Q: The target is a thiol-disulfide isomerase/thioredoxin from Burkholderiales, with this sequence: MPASEPLLIACLCAAWCGTCREYEPLFDSLRSEHPGARFAWVDIEDNDEVLGPIDVENFPTLLIARGDTPLFFGTVMPHLQTLARLVQSAVDGNLPGVREAGLEGMPARIRALPSDGL

The starting nanobody is: QVQLQESGGGLVQAGDSLRLSCAASGRTDSIFPVGWFRQAPGKEREFVAGINLRSDRLHYADFVKGRFTISRDNVKNTVYLQMNSLKPEDTAVYYCAAEDKFSLRFRVEKFDYWGQGTQVTVSS

Computed backbone of the complex, before any changes:
Amino acid sequence: MPASEPLLIACLCAAWCGTCREYEPLFDSLRSEHPGARFAWVDIEDNDEVLGPIDVENFPTLLIARGDTPLFFGTVMPHLQTLARLVQSAVDGNLPGVREAGLEGMPARIRALPSDGL
Amino acid sequence: QVQLQESGGGLVQAGDSLRLSCAASGRTDSIFPVGWFRQAPGKEREFVAGINLRSDRLHYADFVKGRFTISRDNVKNTVYLQMNSLKPEDTAVYYCAAEDKFSLRFRVEKFDYWGQGTQVTVSS
Repeated sequence: MPASEPLLIACLCAAWCGTCREYEPLFDSLRSEHPGARFAWVDIEDNDEVLGPIDVENFPTLLIARGDTPLFFGTVMPHLQTLARLVQSAVDGNLPGVREAGLEGMPARIRALPSDGL
Repeated sequence: QVQLQESGGGLVQAGDSLRLSCAASGRTDSIFPVGWFRQAPGKEREFVAGINLRSDRLHYADFVKGRFTISRDNVKNTVYLQMNSLKPEDTAVYYCAAEDKFSLRFRVEKFDYWGQGTQVTVSS
């Protein structure tokens, strides 16, 4: 059996966004419960190259991927319970997949960002 | 609504500098991105430089190559474009544009508020 590819949980946000500033500690609190996953907080004004052709206008926007395969992409309510359910669904293999065109390569570009940018 | 008024255009020689101003009036508290665009005769309007007024992040088109600098004065509700080392290829009508929602990419179709334009002509 091939080994499971690692999960990426990325939140796309902007520094001026008050909702994002309130959401970040909730996002960080879930990180310790999933040590096998990469949690990434991405300021898209500083790192617009990760988006490729995608235009993000609403925040927070979440990307969940296994390896380089997107499993979820969308704007989410900034609630811990919503995030926890999405992450658990990704762990369980129960996400329905992504319909958004242009997400190819976004997980790899996010994984390439410096982790000290948290 | 928001009203934008450009000024500072003119006729200059290659190598000269100009400073364009974009004064905003009306409901300026909602202005978010402000961009400078230009249109040469027979060409499409193209992005030059932009600023996000909430983050002060600056954006430049590749052809600018450090020759132009965008800045703002919040007291005067004015955004400036300092254009140095002007070339004949910079000849165009320069437009200021604004929007009341976030725009990362400064695409022409994302902007609802436009000034009337100011002519910049650079002779060789």

Where do they meet?

A: At an acidic, mostly loop-built patch of the target. Nanobody Phe32 in CDR1 lies against target Trp16. CDR2 reaches target Trp16, Asp43, Glu45 and Asp46, while CDR3 extends from Trp16 to Asp55, Glu57 and Phe59. Numbering is sequential, without an antibody scheme. All structures and binding effects here are model predictions, untested by any assay.

Q: What comes of mutating the nanobody's phenylalanine 32 to tyrosine and serine 55 to valine?

A: Predicted binding is much weaker. Phe32 lay on target Trp16 and Ser55 hydrogen-bonded to target Glu45, a bond valine's side chain cannot make. The model finds no reliable placement for this design, and the start remains the current lead.

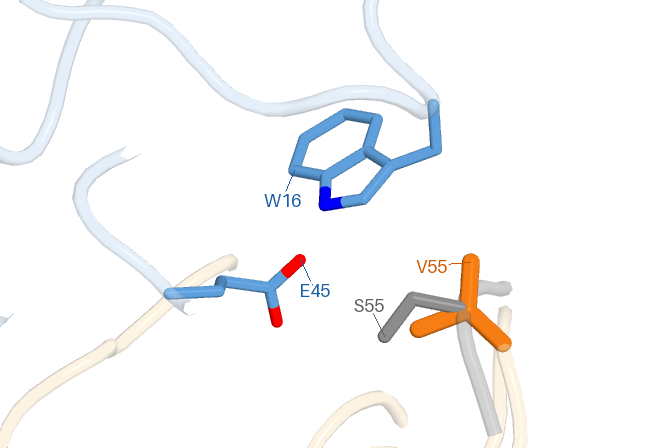
Serine 55 to valine near target Trp16 and Glu45, with the old side chain gray, the new one orange and target residues blue. Each close-up shows one of several predicted models, with close polar atoms joined by dashes; a bond that most other predictions lack is treated as absent in the text.

Q: And arginine 54 to lysine with phenylalanine 102 to leucine?

A: Predicted binding weakens. Lys54 keeps arginine's contact with target Trp16. In CDR3, Phe102 touched target Trp16, Glu45, Glu57 and Phe59, but the smaller leucine misses the glutamates, perhaps filling the space less well. Leu104 also leaves target Asp48.

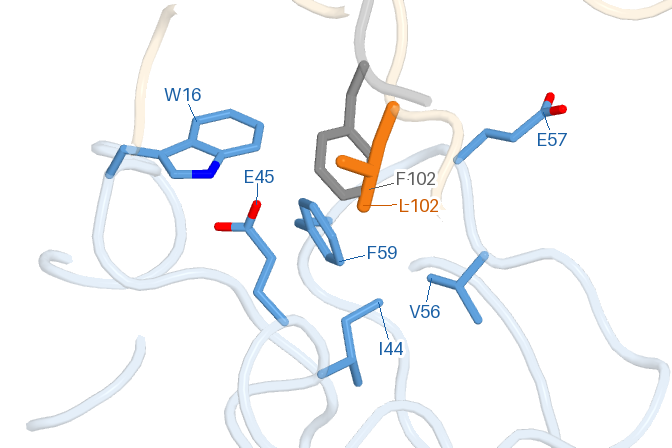
Phenylalanine 102 to leucine among target Trp16, Glu45, Glu57 and Phe59.

Q: What about phenylalanine 102 to tyrosine and leucine 104 to phenylalanine?

A: This design has weaker predicted binding, and its position is uncertain. Both side chains grow where the originals already met the target, Leu104 at Glu45 and Asp48, so crowding is possible.

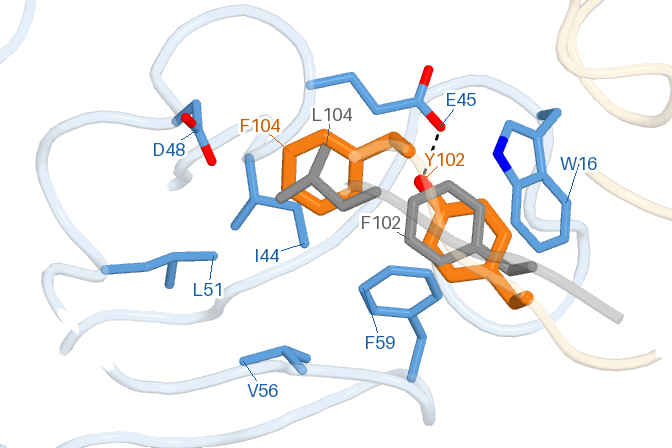
Phenylalanine 102 to tyrosine and leucine 104 to phenylalanine near target Trp16, Asp48 and Phe59.

Q: Serine 55 to lysine, phenylalanine 102 to isoleucine and leucine 104 to histidine?

A: Predicted binding is far weaker. The hydroxyl that bonded target Glu45 and the ring against target Trp16 disappear together, while position 104 turns more polar. With no dependable pose, their effects cannot be separated.

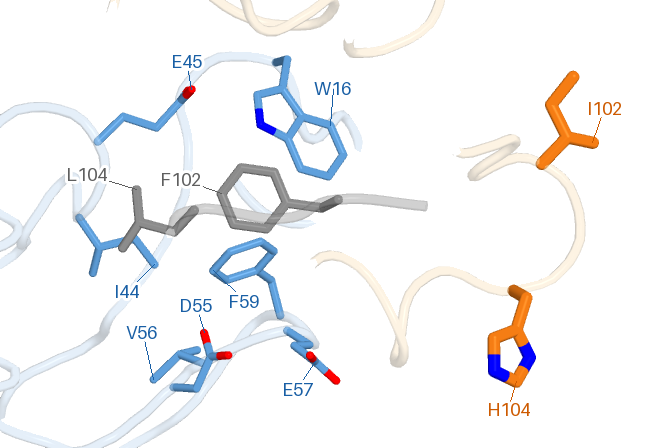
Phenylalanine 102 to isoleucine and leucine 104 to histidine, overlaid on the earlier design's pose near target Trp16, Glu45 and Phe59.

Q: How do asparagine 52 to arginine and arginine 54 to tryptophan fare in CDR2?

A: They weaken predicted binding. Asn52 hydrogen-bonded to target Glu45, and Arg54 rested on target Trp16. The bulkier replacements may not fit, though the modelled complex is too uncertain to show it.

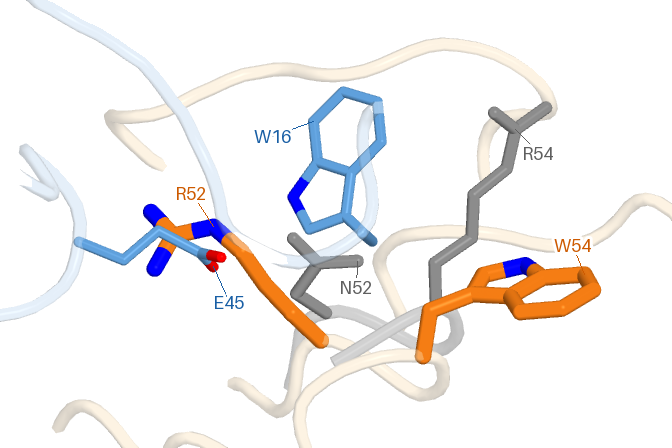
Asparagine 52 to arginine and arginine 54 to tryptophan beside target Trp16 and Glu45.

Q: Arginine 54 to asparagine and arginine 57 to glycine?

A: Much weaker binding is predicted, with no settled pose. Arg57 formed salt bridges with target Asp43 and Asp46, which glycine cannot replace, and the shorter Asn54 may offer target Trp16 less cover.

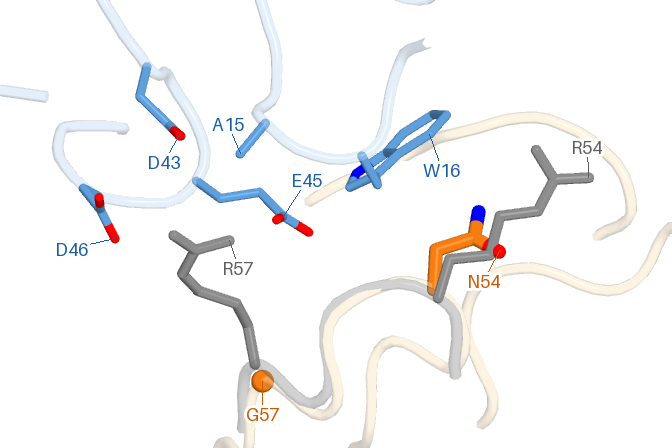
Arginine 54 to asparagine and arginine 57 to glycine near target Trp16, Asp43 and Asp46.

Q: What happens with phenylalanine 32 to lysine, asparagine 52 to glutamine and arginine 54 to methionine?

A: Predicted binding is stronger, making this the current lead. Lys32 and Met54 still lie on target Trp16, whose ring suits their long carbon chains. Gln52 only grazes target Glu45, losing asparagine's hydrogen bond. In CDR3, Leu104 leaves target Asp48, but its backbone and Ser103 gain hydrogen bonds to target Asp55. That may explain the gain, though no single mutation can be credited.

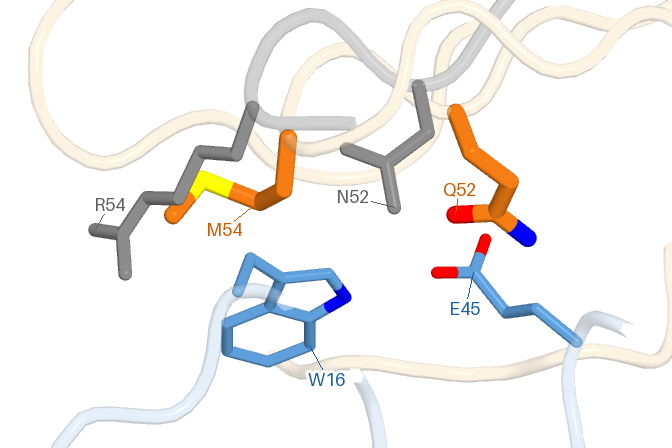
Asparagine 52 to glutamine and arginine 54 to methionine beside target Trp16 and Glu45.

Q: From there, serine 55 to alanine and serine 103 to threonine?

A: Predicted binding is weaker than the current lead's. Thr103 keeps the bond to target Asp55, but Ala55 has no hydroxyl for target Glu45. Leu104 loses its hold on target Ile44 and Asp55. Arg105 stops resting on that aspartate and bonds to target Asp48's backbone, apparently without compensating.

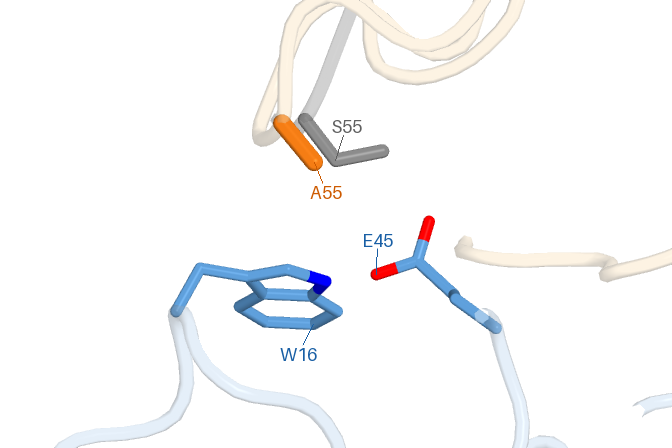
Serine 55 to alanine near target Trp16 and Glu45.

Q: Aspartate 100 to glutamate and arginine 105 to lysine, both in CDR3?

A: These strengthen predicted binding and join the current lead. Position 100 has no lasting target contact either way. Like arginine, Lys105 rests on target Asp55 and bonds to target Gly52's backbone, but it drops the bond to Ile54. Leu104 also loses target Glu45, so the contacts do not explain the gain.

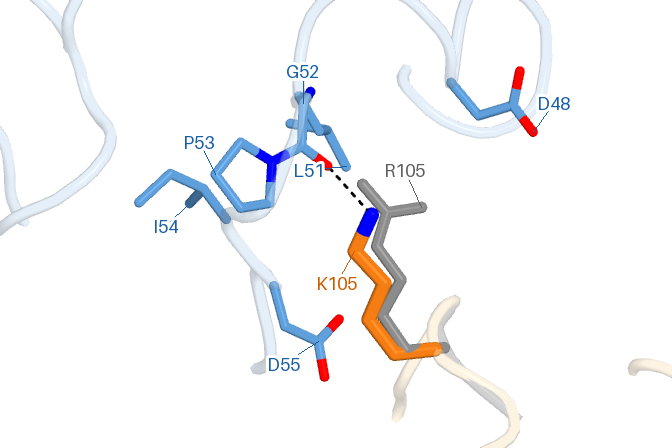
Arginine 105 to lysine beside target Gly52, Ile54 and Asp55.

Q: Serine 55 to glycine with phenylalanine 102 to lysine?

A: Predicted binding becomes much weaker, and the nanobody cannot be placed reliably. Glycine removes the hydroxyl facing target Glu45, while lysine puts a charge where a ring met target Trp16 and Phe59.

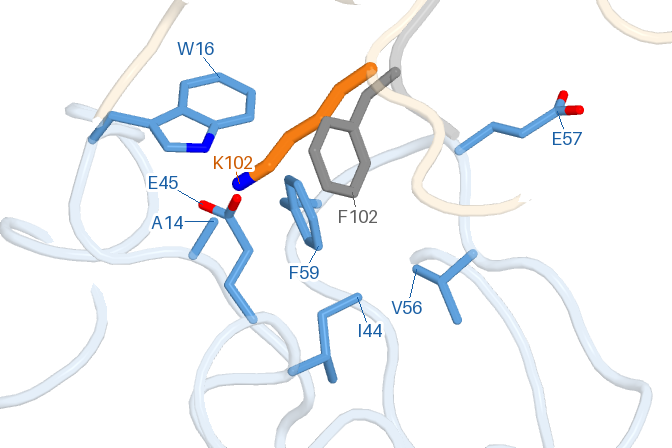
Phenylalanine 102 to lysine, overlaid on the earlier design's pose near target Trp16 and Phe59.

Q: Methionine 54 to tyrosine, phenylalanine 102 to isoleucine and lysine 110 to asparagine?

A: The prediction is far weaker binding. Tyr54 stays on target Trp16. Ile102 loses target Glu45 but adds Glu57 and Asn58, including a backbone hydrogen bond with Glu57. Asn110 trades lysine's salt bridges with target Asp55 and Glu57 for a hydrogen bond to Asp55. Nanobody Lys101 now pairs with Glu57 and Lys105 gains contacts, yet these additions seem not to offset losing the ring and the charge.

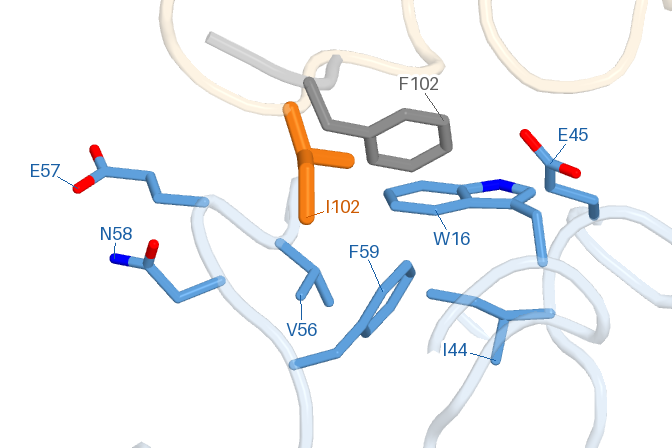
Phenylalanine 102 to isoleucine among target Trp16, Glu57, Asn58 and Phe59.

Q: What of arginine 57 to proline and serine 103 to methionine?

A: Predicted binding is much weaker, with no trustworthy pose. In the current lead, Arg57 pairs with target Glu45 and Asp46, and Ser103 bonds to target Asp55. Neither new side chain can do the same, and proline may distort the backbone.

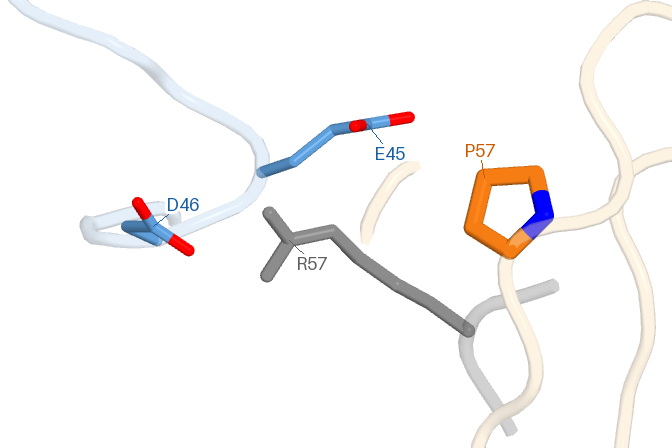
Arginine 57 to proline beside target Glu45 and Asp46.

Q: Serine 55 to aspartate, serine 103 to lysine and leucine 104 to valine?

A: This design's predicted binding is far weaker, and its placement is unclear. Aspartate could repel target Glu45, lysine may be too long for serine's spot by target Asp55, and valine may fall short of target Ile44.

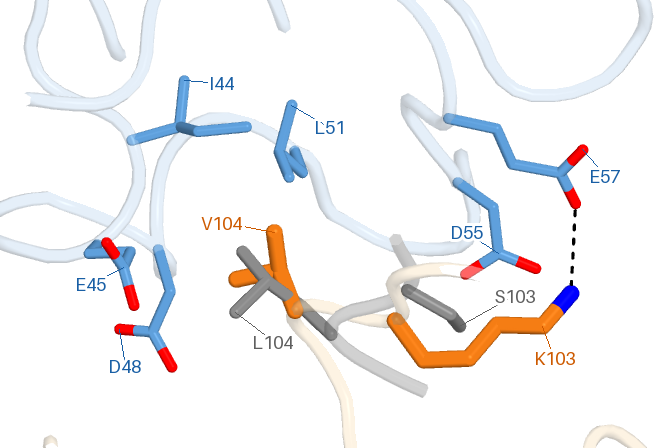
Serine 103 to lysine and leucine 104 to valine near target Ile44 and Asp55.

Q: Methionine 54 to leucine, arginine 57 to lysine and lysine 105 to asparagine?

A: Together they make predicted binding much weaker. Leu54 stays on target Trp16, but Lys32 leaves it. Lys57 keeps the salt bridge to target Asp46 and loses the one to Glu45. Asn105, short and neutral, misses target Gly52 and only brushes Asp55. Leu104 regains target Glu45 but loses its backbone bond to Asp55.

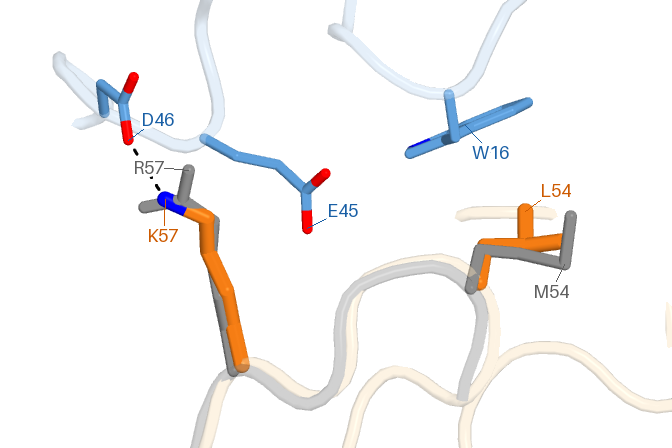
Methionine 54 to leucine and arginine 57 to lysine near target Trp16, Glu45 and Asp46.

Q: Lysine 32 to phenylalanine, methionine 54 to arginine and lysine 105 to arginine?

A: Restoring these starting residues weakens predicted binding. Positions 32 and 54 still touch target Trp16, Arg105 adds a bond to target Ile54's backbone, and Leu104 regains target Glu45. The contacts leave the loss unexplained.

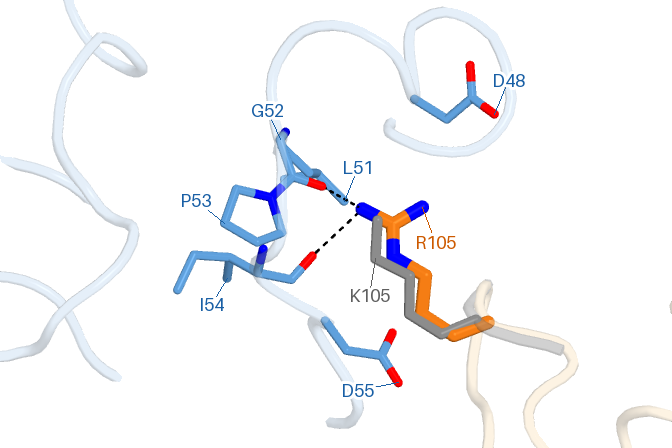
Lysine 105 to arginine beside target Gly52, Ile54 and Asp55.

Q: Glutamate 99 to alanine and phenylalanine 106 to tryptophan?

A: Stronger binding is predicted, and this becomes the current lead. Neither CDR3 position steadily touches the target before or after, but Lys105 gains a bond to target Ile54's backbone. The mutations may shape the loop, and removing a negative charge may suit this acidic site.

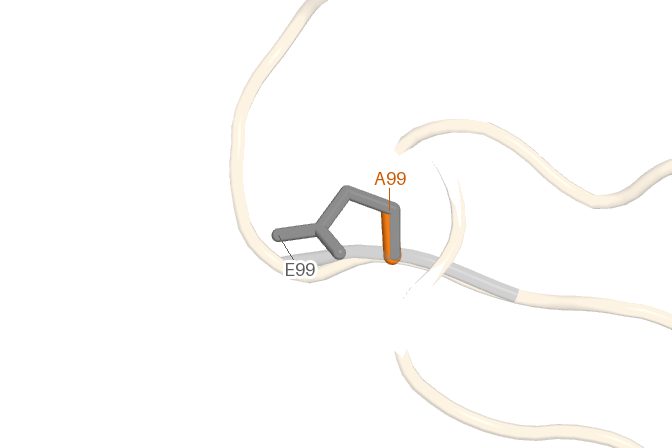
Glutamate 99 to alanine, with no target residue close enough to draw.

Q: Serine 55 to glycine and leucine 104 to glutamate?

A: Predicted binding is far weaker, with no convincing pose. The hydroxyl bonding target Glu45 goes, and a negative charge replaces the leucine on target Ile44, close to several acidic residues.

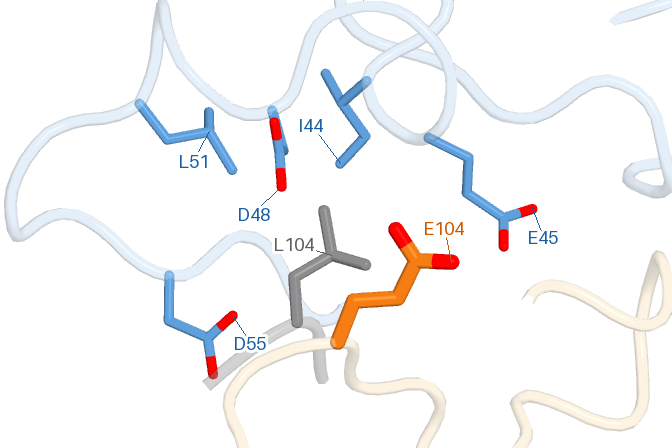
Leucine 104 to glutamate, overlaid on the earlier design's pose near target Ile44, Glu45 and Asp55.

Q: Which design is best overall?

A: The one carrying Lys32, Gln52, Met54, Ala99, Glu100, Lys105 and Trp106. Its interface is modelled with confidence, and its predicted binding is much stronger than the start's. Its sequence is: QVQLQESGGGLVQAGDSLRLSCAASGRTDSIKPVGWFRQAPGKEREFVAGIQLMSDRLHYADFVKGRFTISRDNVKNTVYLQMNSLKPEDTAVYYCAAAEKFSLKWRVEKFDYWGQGTQVTVSS

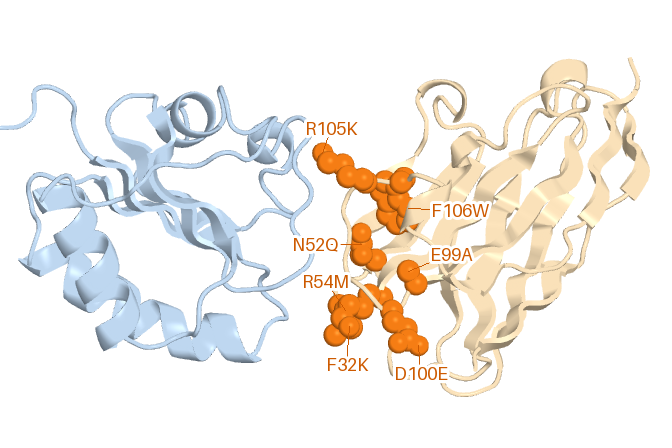
The final complex, with the target pale blue, the nanobody pale orange and side chains that differ from the start as orange spheres.

Q: What does this target want from a binder?

A: The predictions favor nonpolar contact amid a rim of hydrogen-bond donors and positive charges. Nanobody Phe102 sets a ring against target Trp16 and Phe59, the long chains of Lys32 and Met54 also cover Trp16, and Leu104 meets target Ile44.

Small hydroxyl side chains serve the acids: nanobody Ser55 bonds to target Glu45, and Ser103 to target Asp55. Arg57 pairs with target Glu45 and Asp46, Lys110 pairs with target Asp55 and Glu57, and Lys105 reaches the target backbone at Gly52 and Ile54.

The predictions argue against replacing Ser55, Arg57, Phe102 or Leu104, removing the positive charge at 105 or 110, and placing acids against this site. Since mutations always come in groups here, each preference is an inference.